The starting design is a 78-residue minibinder that lays two helices against a largely helical face of its target, an anti-sigma factor antagonist.

Target: MERQRVIQSPVTQSTGVFAVSLEGEIDIAERARVLDAFAQATTWPVIIVDFERTRYVDSTVLECLVALGRAAQKRGADLVVVGLRPEIRRIFEICDLQRHFEIRATSSDVIGTLGTRETDVYRMSLVAEPSLEIGNIEAYRTEVSW

Starting design: MTEEEKEELEYLEDLLEEVEDLVKSLREMLKELEAEVKKDPNSKELREDLEIVRGVFEHFKRLREDLKQKIAELRAKQ

Here is the predicted structure of the unmutated complex.
């Protein structure tokens, strides 16, 4: 008589999550860093791109996000966009980007829904270089990117 | 053509397909915004929205053409 173990751990399906936070004004100057972070994320079953601390994005960041979504789809991974503050959310809405991305409120909501253990969440922050003052190359490029 | 180049070609073709869909979607949004601005030409908010969508549309159109060029270059190596 073979006895099977029927006790199931509450963590039998802890899904790995890569959560990358984009902080500050993210534009073409950060492109290489964004691409590097996103390349690391593509091997994970769930990818969260968190805009909670993002003050600005341009079309370069949107391009990187589209490419990440396609790479994730090819592997059967899930990409979730979270933390859209009013100004960034407006860009997503007027460009109809919600058709191309799963959007949720916060990374905590997504992780909580998945039941992912904290040890299975990898967190990375990409902090824009401090160039918040008007009158530099960053400010000029921000006005032209659109 | 090497195996790496074949894989890159497949990736670029898949990405181009996604970019083509986005360009179509952005074109429709742009048409809608242009019509709304025409109905309410004094709305600063609509004009700002139009400029944002136009900029994103132009960016992805350029990406579309760049991808087509890269794909053509890889295919010419066959």
């Amino acid at each position: 008589m073979e006895r099977q173990r029927v006790i199931q751990s509450p963590v039998t399906q802890s899904t790995g999550v890569f959560a990358v936070s984009l902080e500050g004004e993210i534009d073409i100057a950060e492109r290489a860093r964004v691409l590097d972070a996103f390349a690391q994320a593509t091997t994970w079953p769930v990818i969260i791109v968190d805009f909670e601390r993002t003050r600005y994005v341009d079309s370069t960041v949107l391009e990187c996000l589209v490419a990440l979504g396609r790479a994730a789809q090819k592997r059967g991974a899930d990409l979730v966009v979270v933390g859209l503050r009013p100004e960034i959310r407006r860009i997503f809405e007027i460009c109809d980007l919600q058709r191309h991305f799963e959007i949720r409120a916060t990374s905590s909501d997504v992780i909580g829904t998945l039941g992912t253990r904290e040890t299975d969440v990898y967190r990375m922050s990409l902090v824009a270089e401090p160039s918040l003052e008007i009158g530099n190359i960053e400010a000029y490029r921000t006005e032209v990117s659109w | 053509m090497t195996e790496e180049e074949k894989e890159e070609l497949e990736y670029l073709e898949d990405l181009l397909e996604e970019v083509e869909d986005l360009v179509k979607s952005l074109r429709e949004m742009l048409k809608e915004l242009e019509a709304e601005v025409k109905k309410d030409p004094n709305s600063k908010e609509l004009r700002e929205d139009l400029e944002i969508v136009r900029g994103v549309f132009e960016h992805f159109k350029r990406l579309r053409e760049d991808l087509k060029q890269k794909i053509a270059e890889l295919r010419a190596k066959q």

On the binder's first helix, D14, E18, L22, L26 and M29 run past target R70, H100 and the I94–D96 stretch. On the second, I52, V53, V56 and F60 cover a nonpolar patch that includes target L62, V66, I91, I94 and C95. Binder D49 pairs with target R90, and binder H59 hydrogen-bonds to target S59 and E63.

Every structure and every shift in binding described here is computed, and none has been checked by experiment. Each variant is compared with its parent, the best design so far.

## Variant 1

Binder L15 grazes target A67, E18 hydrogen-bonds to target H100, and L63 rests on target E63. What follows from L15S, E18Y and L63M?

Prediction: The set is expected to reduce affinity sharply. No reliable pose emerges, so there are no new contacts to inspect and no single change to blame.

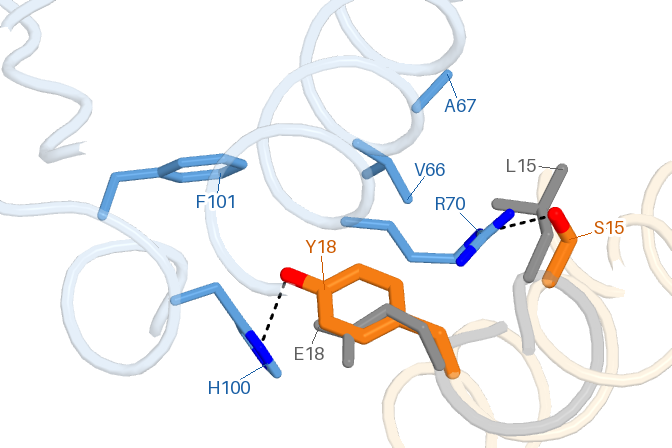
E18Y and L15S near target A67, R70 and H100, with old side chains gray, new ones orange and target residues blue. These views use one predicted model apiece and draw its polar contacts as dashes; the text counts only contacts that most of the models share.

## Variant 2

Binder K24 and E32 have no steady target contact, while D49 pairs with target R90 and touches target I94. How do K24P, E32D and D49Y fare?

Prediction: A large reduction in affinity is expected, with no convincing pose. Proline may disrupt the first helix, and tyrosine cannot form the salt bridge.

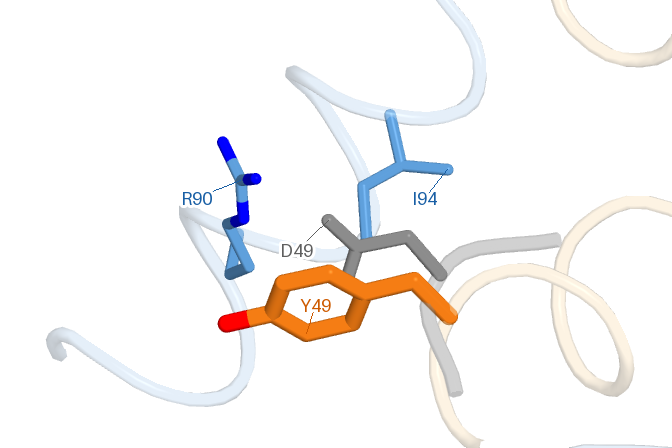
D49Y beside target R90 and I94.

## Variant 3

Binder V56 sits against target L62 and C95, H59 bonds to target S59 and E63, and L63 touches target E63. What about V56Y, H59F and L63M?

Prediction: They are expected to reduce affinity greatly, and the binder's placement becomes uncertain. Tyrosine may crowd the patch, while phenylalanine lacks histidine's hydrogen-bonding groups.

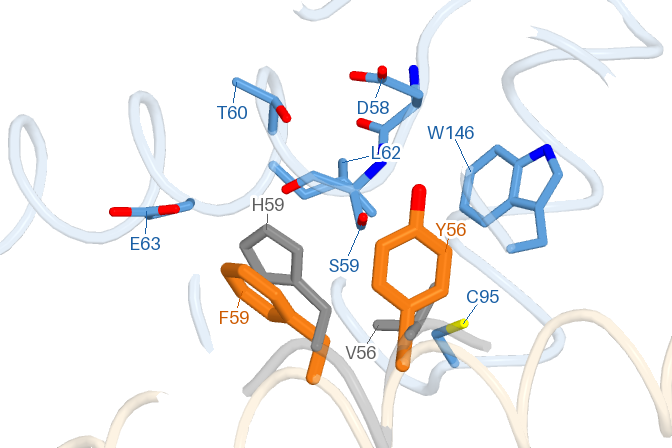
V56Y and H59F, laid onto the parent's pose, near target S59, L62, E63 and C95.

## Variant 4

Binder M29 lies on target I94 and D96, D49 pairs with target R90, and E51 brushes target W146. What do M29N, D49E and E51W do?

Prediction: This variant is expected to reduce affinity. E49 keeps the salt bridge, but W51 finds no steady partner, N29 trades packing for a hydrogen bond to target I94's backbone, and binder I52 loses target I91. Thinner nonpolar contact may be the cost.

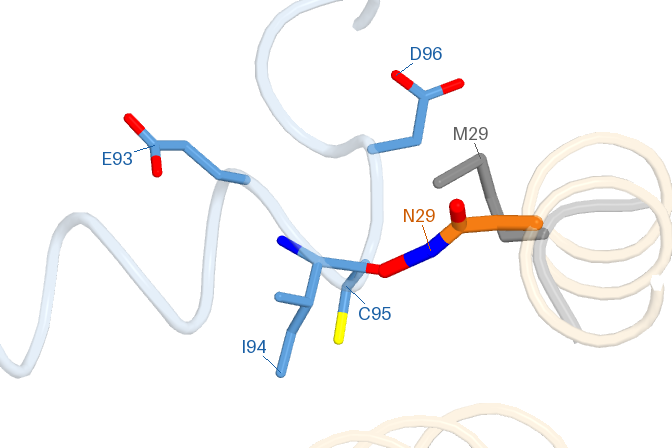
M29N beside target I94 and D96.

## Variant 5

Binder V56 contacts target L62 and C95. What does V56I, one extra carbon, do there?

Prediction: It is expected to reduce affinity. Isoleucine touches the same two residues, so the contacts offer no explanation; perhaps valine already fills the space.

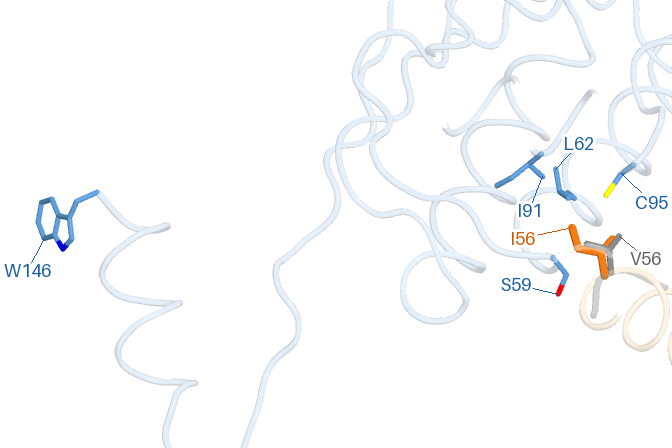
V56I near target L62 and C95.

## Variant 6

Binder L63 leans on target E63. How does L63E compare?

Prediction: This lone change is expected to reduce affinity severely, leaving no dependable pose. It plausibly sets one negative charge against another.

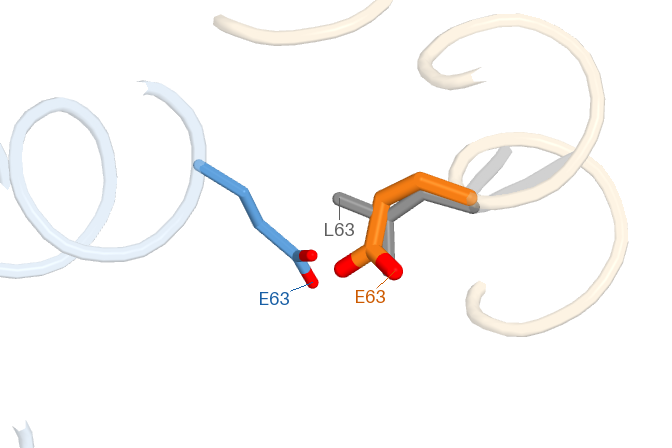
Binder L63E beside target E63.

## Variant 7

Binder E45 grazes target R90, V53 rests on target I94, and G55 brushes target W146. Where do E45R, V53A and G55D lead?

Prediction: Together they are expected to enhance affinity, and this variant becomes the parent. D55 hydrogen-bonds to target S59, while binder Y11 gains target K74 and a bond to target A67's backbone. These gains may outweigh A53's fainter contact and R45's like charge near target R90, though no change is tested alone.

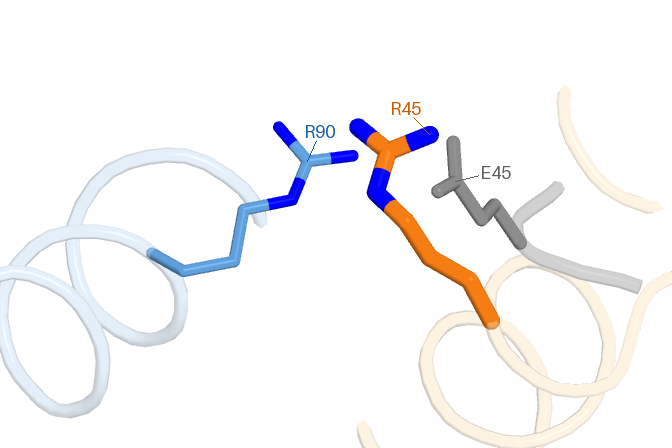
E45R beside target R90.

## Variant 8

Binder E18 now pairs with target R70 and bonds to target H100, R45 is near target R90, and F60 covers target L62, E63 and V66. What happens with E18I, R45A and F60Y?

Prediction: Expect greatly reduced affinity, with no trustworthy pose. One suspect among the three is tyrosine's hydroxyl, which may suit the nonpolar patch poorly.

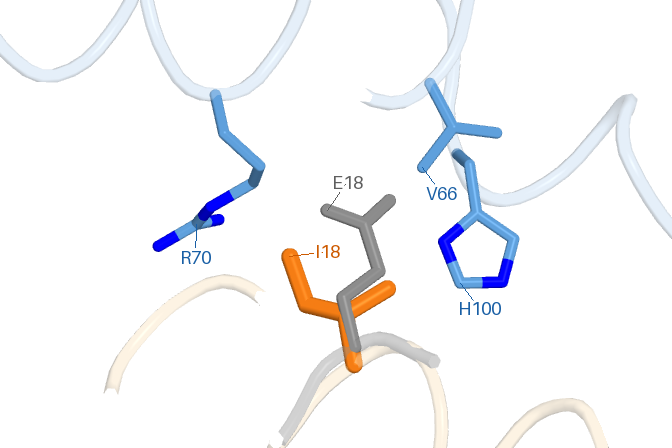
E18I, laid onto the parent's pose, near target V66, R70 and H100.

## Variant 9

Binder E73 has no steady contact with the target. Does E73A matter?

Prediction: It is expected to leave affinity about the same. Alanine makes no steady contact either, and the parent stays.

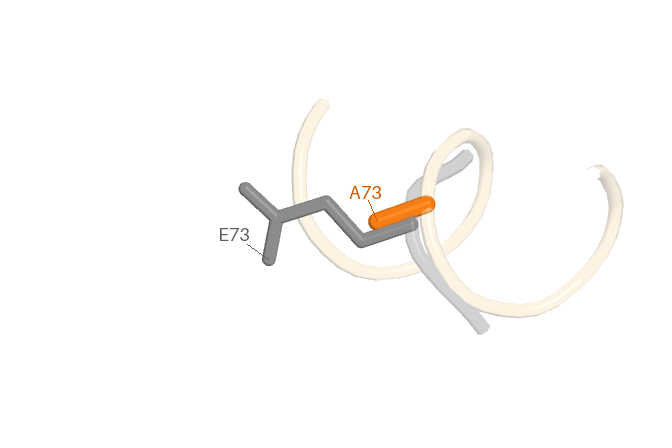
E73A, with no target residue close enough to draw.

## Variant 10

Binder E7 grazes target K74, and D14 pairs with target R70. Binder Y11 bonds to target A67's backbone and lies on target R70, A71 and K74. What comes of E7Q, Y11W and D14E?

Prediction: The combination is expected to reduce affinity. E14 pairs with both target R70 and K74, but Q7 loses contact, W11 keeps the packing without the hydrogen bond, and binder E18 loses its salt bridge. The losses seem to outweigh the gain.

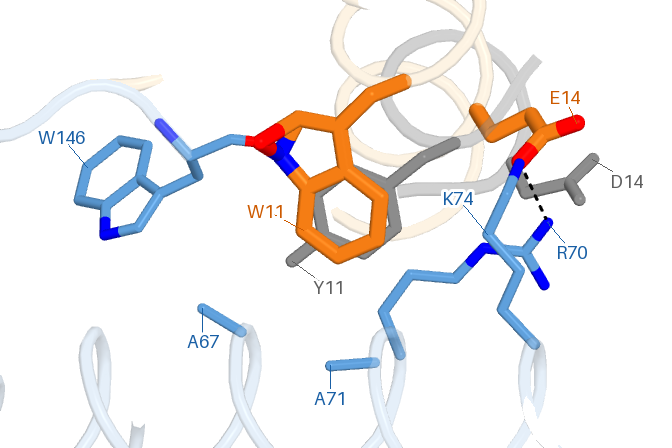
Y11W and D14E near target A67, R70, A71 and K74.

## Variant 11

Binder D49 pairs with target R90 and touches target I94. What does D49Y do alone?

Prediction: It is expected to reduce affinity steeply. Tyrosine lies against both residues, and binder V56 gains target S59, but the salt bridge is gone. The negative charge probably matters, and this change could by itself account for variant 2.

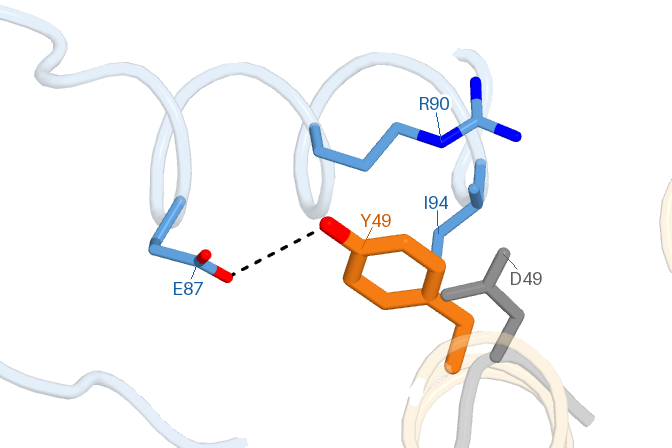
D49Y near target E87, R90 and I94.

## Variant 12

Binder L26 touches target C95, V56 touches target L62 and C95, and F60 covers target L62, E63 and V66. How do L26V, V56L and F60M compare?

Prediction: Much reduced affinity is expected, and no pose is convincing. All three stay nonpolar, which suggests that shape matters here too.

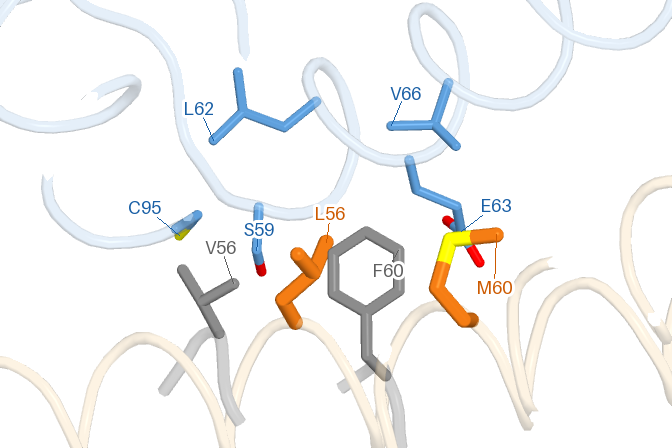
V56L and F60M near target L62, E63, V66 and C95.

## Variant 13

Binder E18 lies against target R70 and H100, with a salt bridge to one and a hydrogen bond to the other. What is the effect of E18V?

Prediction: It is expected to enhance affinity, giving a new parent. Valine gives up both polar links but still touches both residues, while binder L15 gains target V66 and binder D21 bonds to target H100. A compact side chain may let the helix settle better. The similar isoleucine in variant 8 came with other changes, so it may not have been at fault.

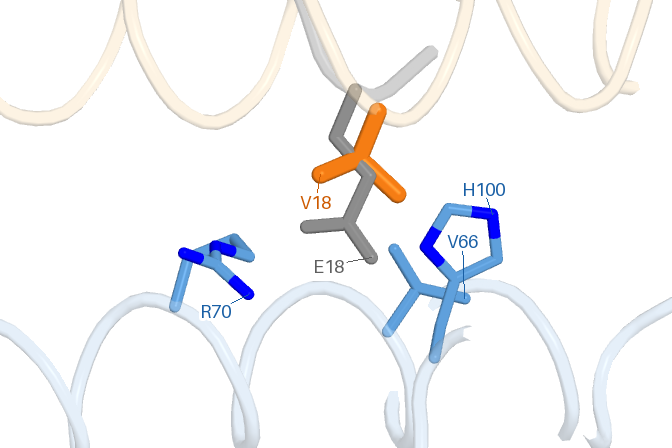
E18V near target V66, R70 and H100.

## Variant 14

Binder E7 grazes target K74, I52 sits on target I91 and I94, and F60 contacts target L62 and V66. What about E7K, I52L and F60Y?

Prediction: These are expected to reduce affinity heavily, with no reliable pose. F60Y is again a suspect, though lysine could also repel target K74.

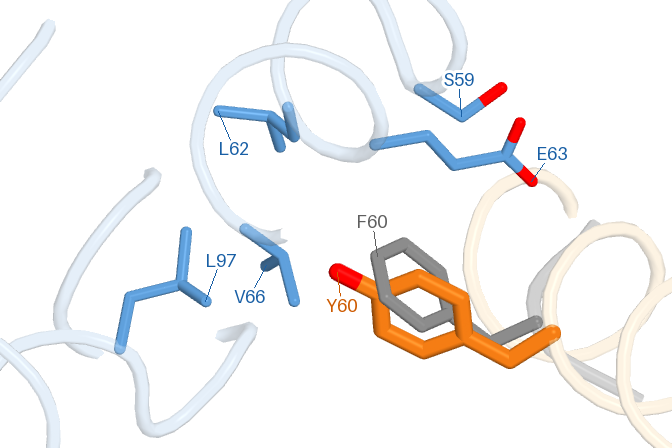
F60Y near target L62, V66 and L97.

## Variant 15

Binder L22 nestles against target V66, L97 and H100, D55 just reaches target S59, and K70 has no steady partner. What do L22I, D55N and K70R bring?

Prediction: The trio is expected to enhance affinity and is carried forward. I22 keeps the same neighbours, and neither N55 nor the binder's new R70 holds a steady contact. The contacts leave the gain unexplained.

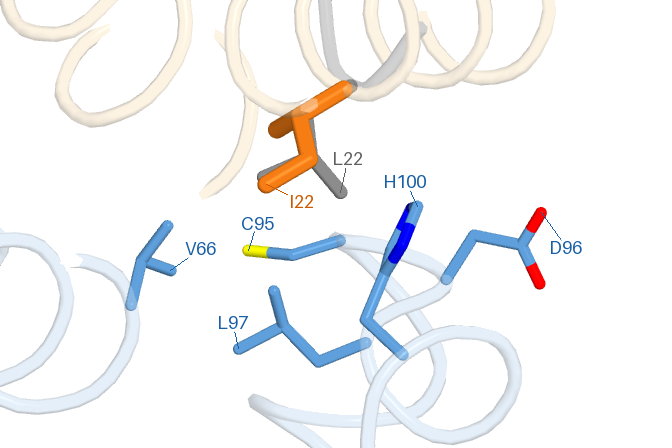
L22I near target V66, L97 and H100.

## Variant 16

Binder Y11 bonds to target A67's backbone and covers target R70, A71 and K74. Binder L26 touches target C95, and A53 grazes target I94. How do Y11L, L26F and A53T fare?

Prediction: A large drop in affinity is expected, and the pose is uncertain. Leucine cannot supply tyrosine's hydrogen bond, and phenylalanine may be too bulky beside target C95.

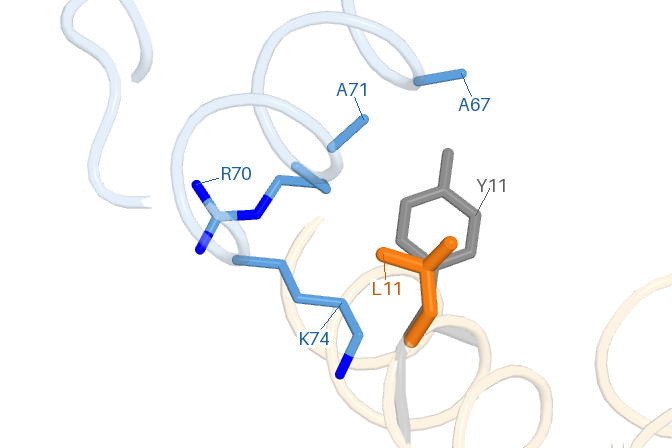
Y11L, laid onto the parent's pose, near target A67, R70, A71 and K74.

## Variant 17

Binder L15 contacts target V66 and R70, M29 touches target I94, and I52 sits on target I91 and I94. What follows from L15I, M29F and I52F?

Prediction: They are expected to reduce affinity. F29 keeps target I94, F52 adds target Y56, and I15 shifts from target V66 to A67. Binder V18 and V56 gain contacts, but D14 loses its salt bridge, D21 its hydrogen bond and I22 its contact with target V66. The larger rings may displace the first helix.

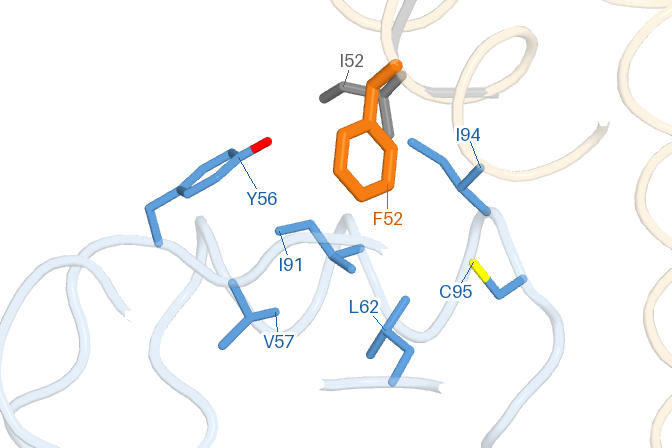
I52F, with the parent laid onto the new pose, near target Y56, I91 and I94.

## The resulting design

Variant 15 is the best overall, carrying E18V, L22I, E45R, V53A, G55N and K70R. Its predicted interface is confident, and it is expected to enhance affinity greatly over the start.

Final design: MTEEEKEELEYLEDLLEVVEDIVKSLREMLKELEAEVKKDPNSKRLREDLEIARNVFEHFKRLREDLKQRIAELRAKQ

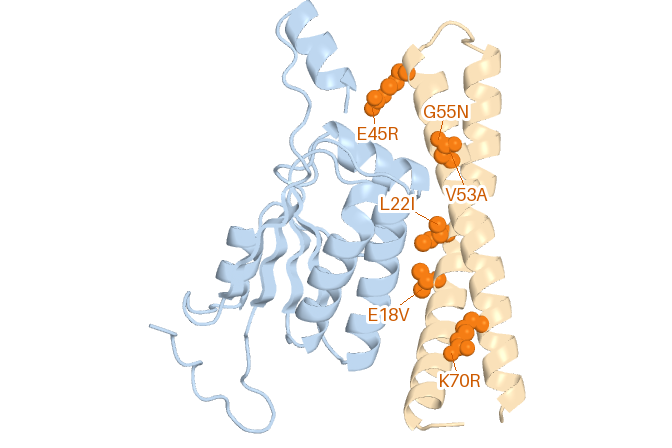
The final complex, with the target pale blue, the binder pale orange and side chains that differ from the start as orange spheres.

## What this target wants

The predictions favor a closely fitted nonpolar centre. Binder I22, L26, M29, I52, V56 and F60 cover target L62, V66, I91, I94, C95 and L97. Valine is preferred to isoleucine at binder position 56, and to glutamate at 18, against target R70 and H100.

Around that centre, the favored design sets acids against the target's positive residues: binder D49 with R90, D14 with R70, E10 with K74 and D21 with R99. Hydrogen bonds run from binder Y11 to target A67's backbone, from S25 to target D96 and R99, and from H59 to target S59 and E63.

The predictions argue most directly against an acid at binder position 63, tyrosine in place of the acid at 49, and extra bulk at 56. Replacing binder Y11, L26 or F60 also looks unfavorable, although those changes were only tried alongside others.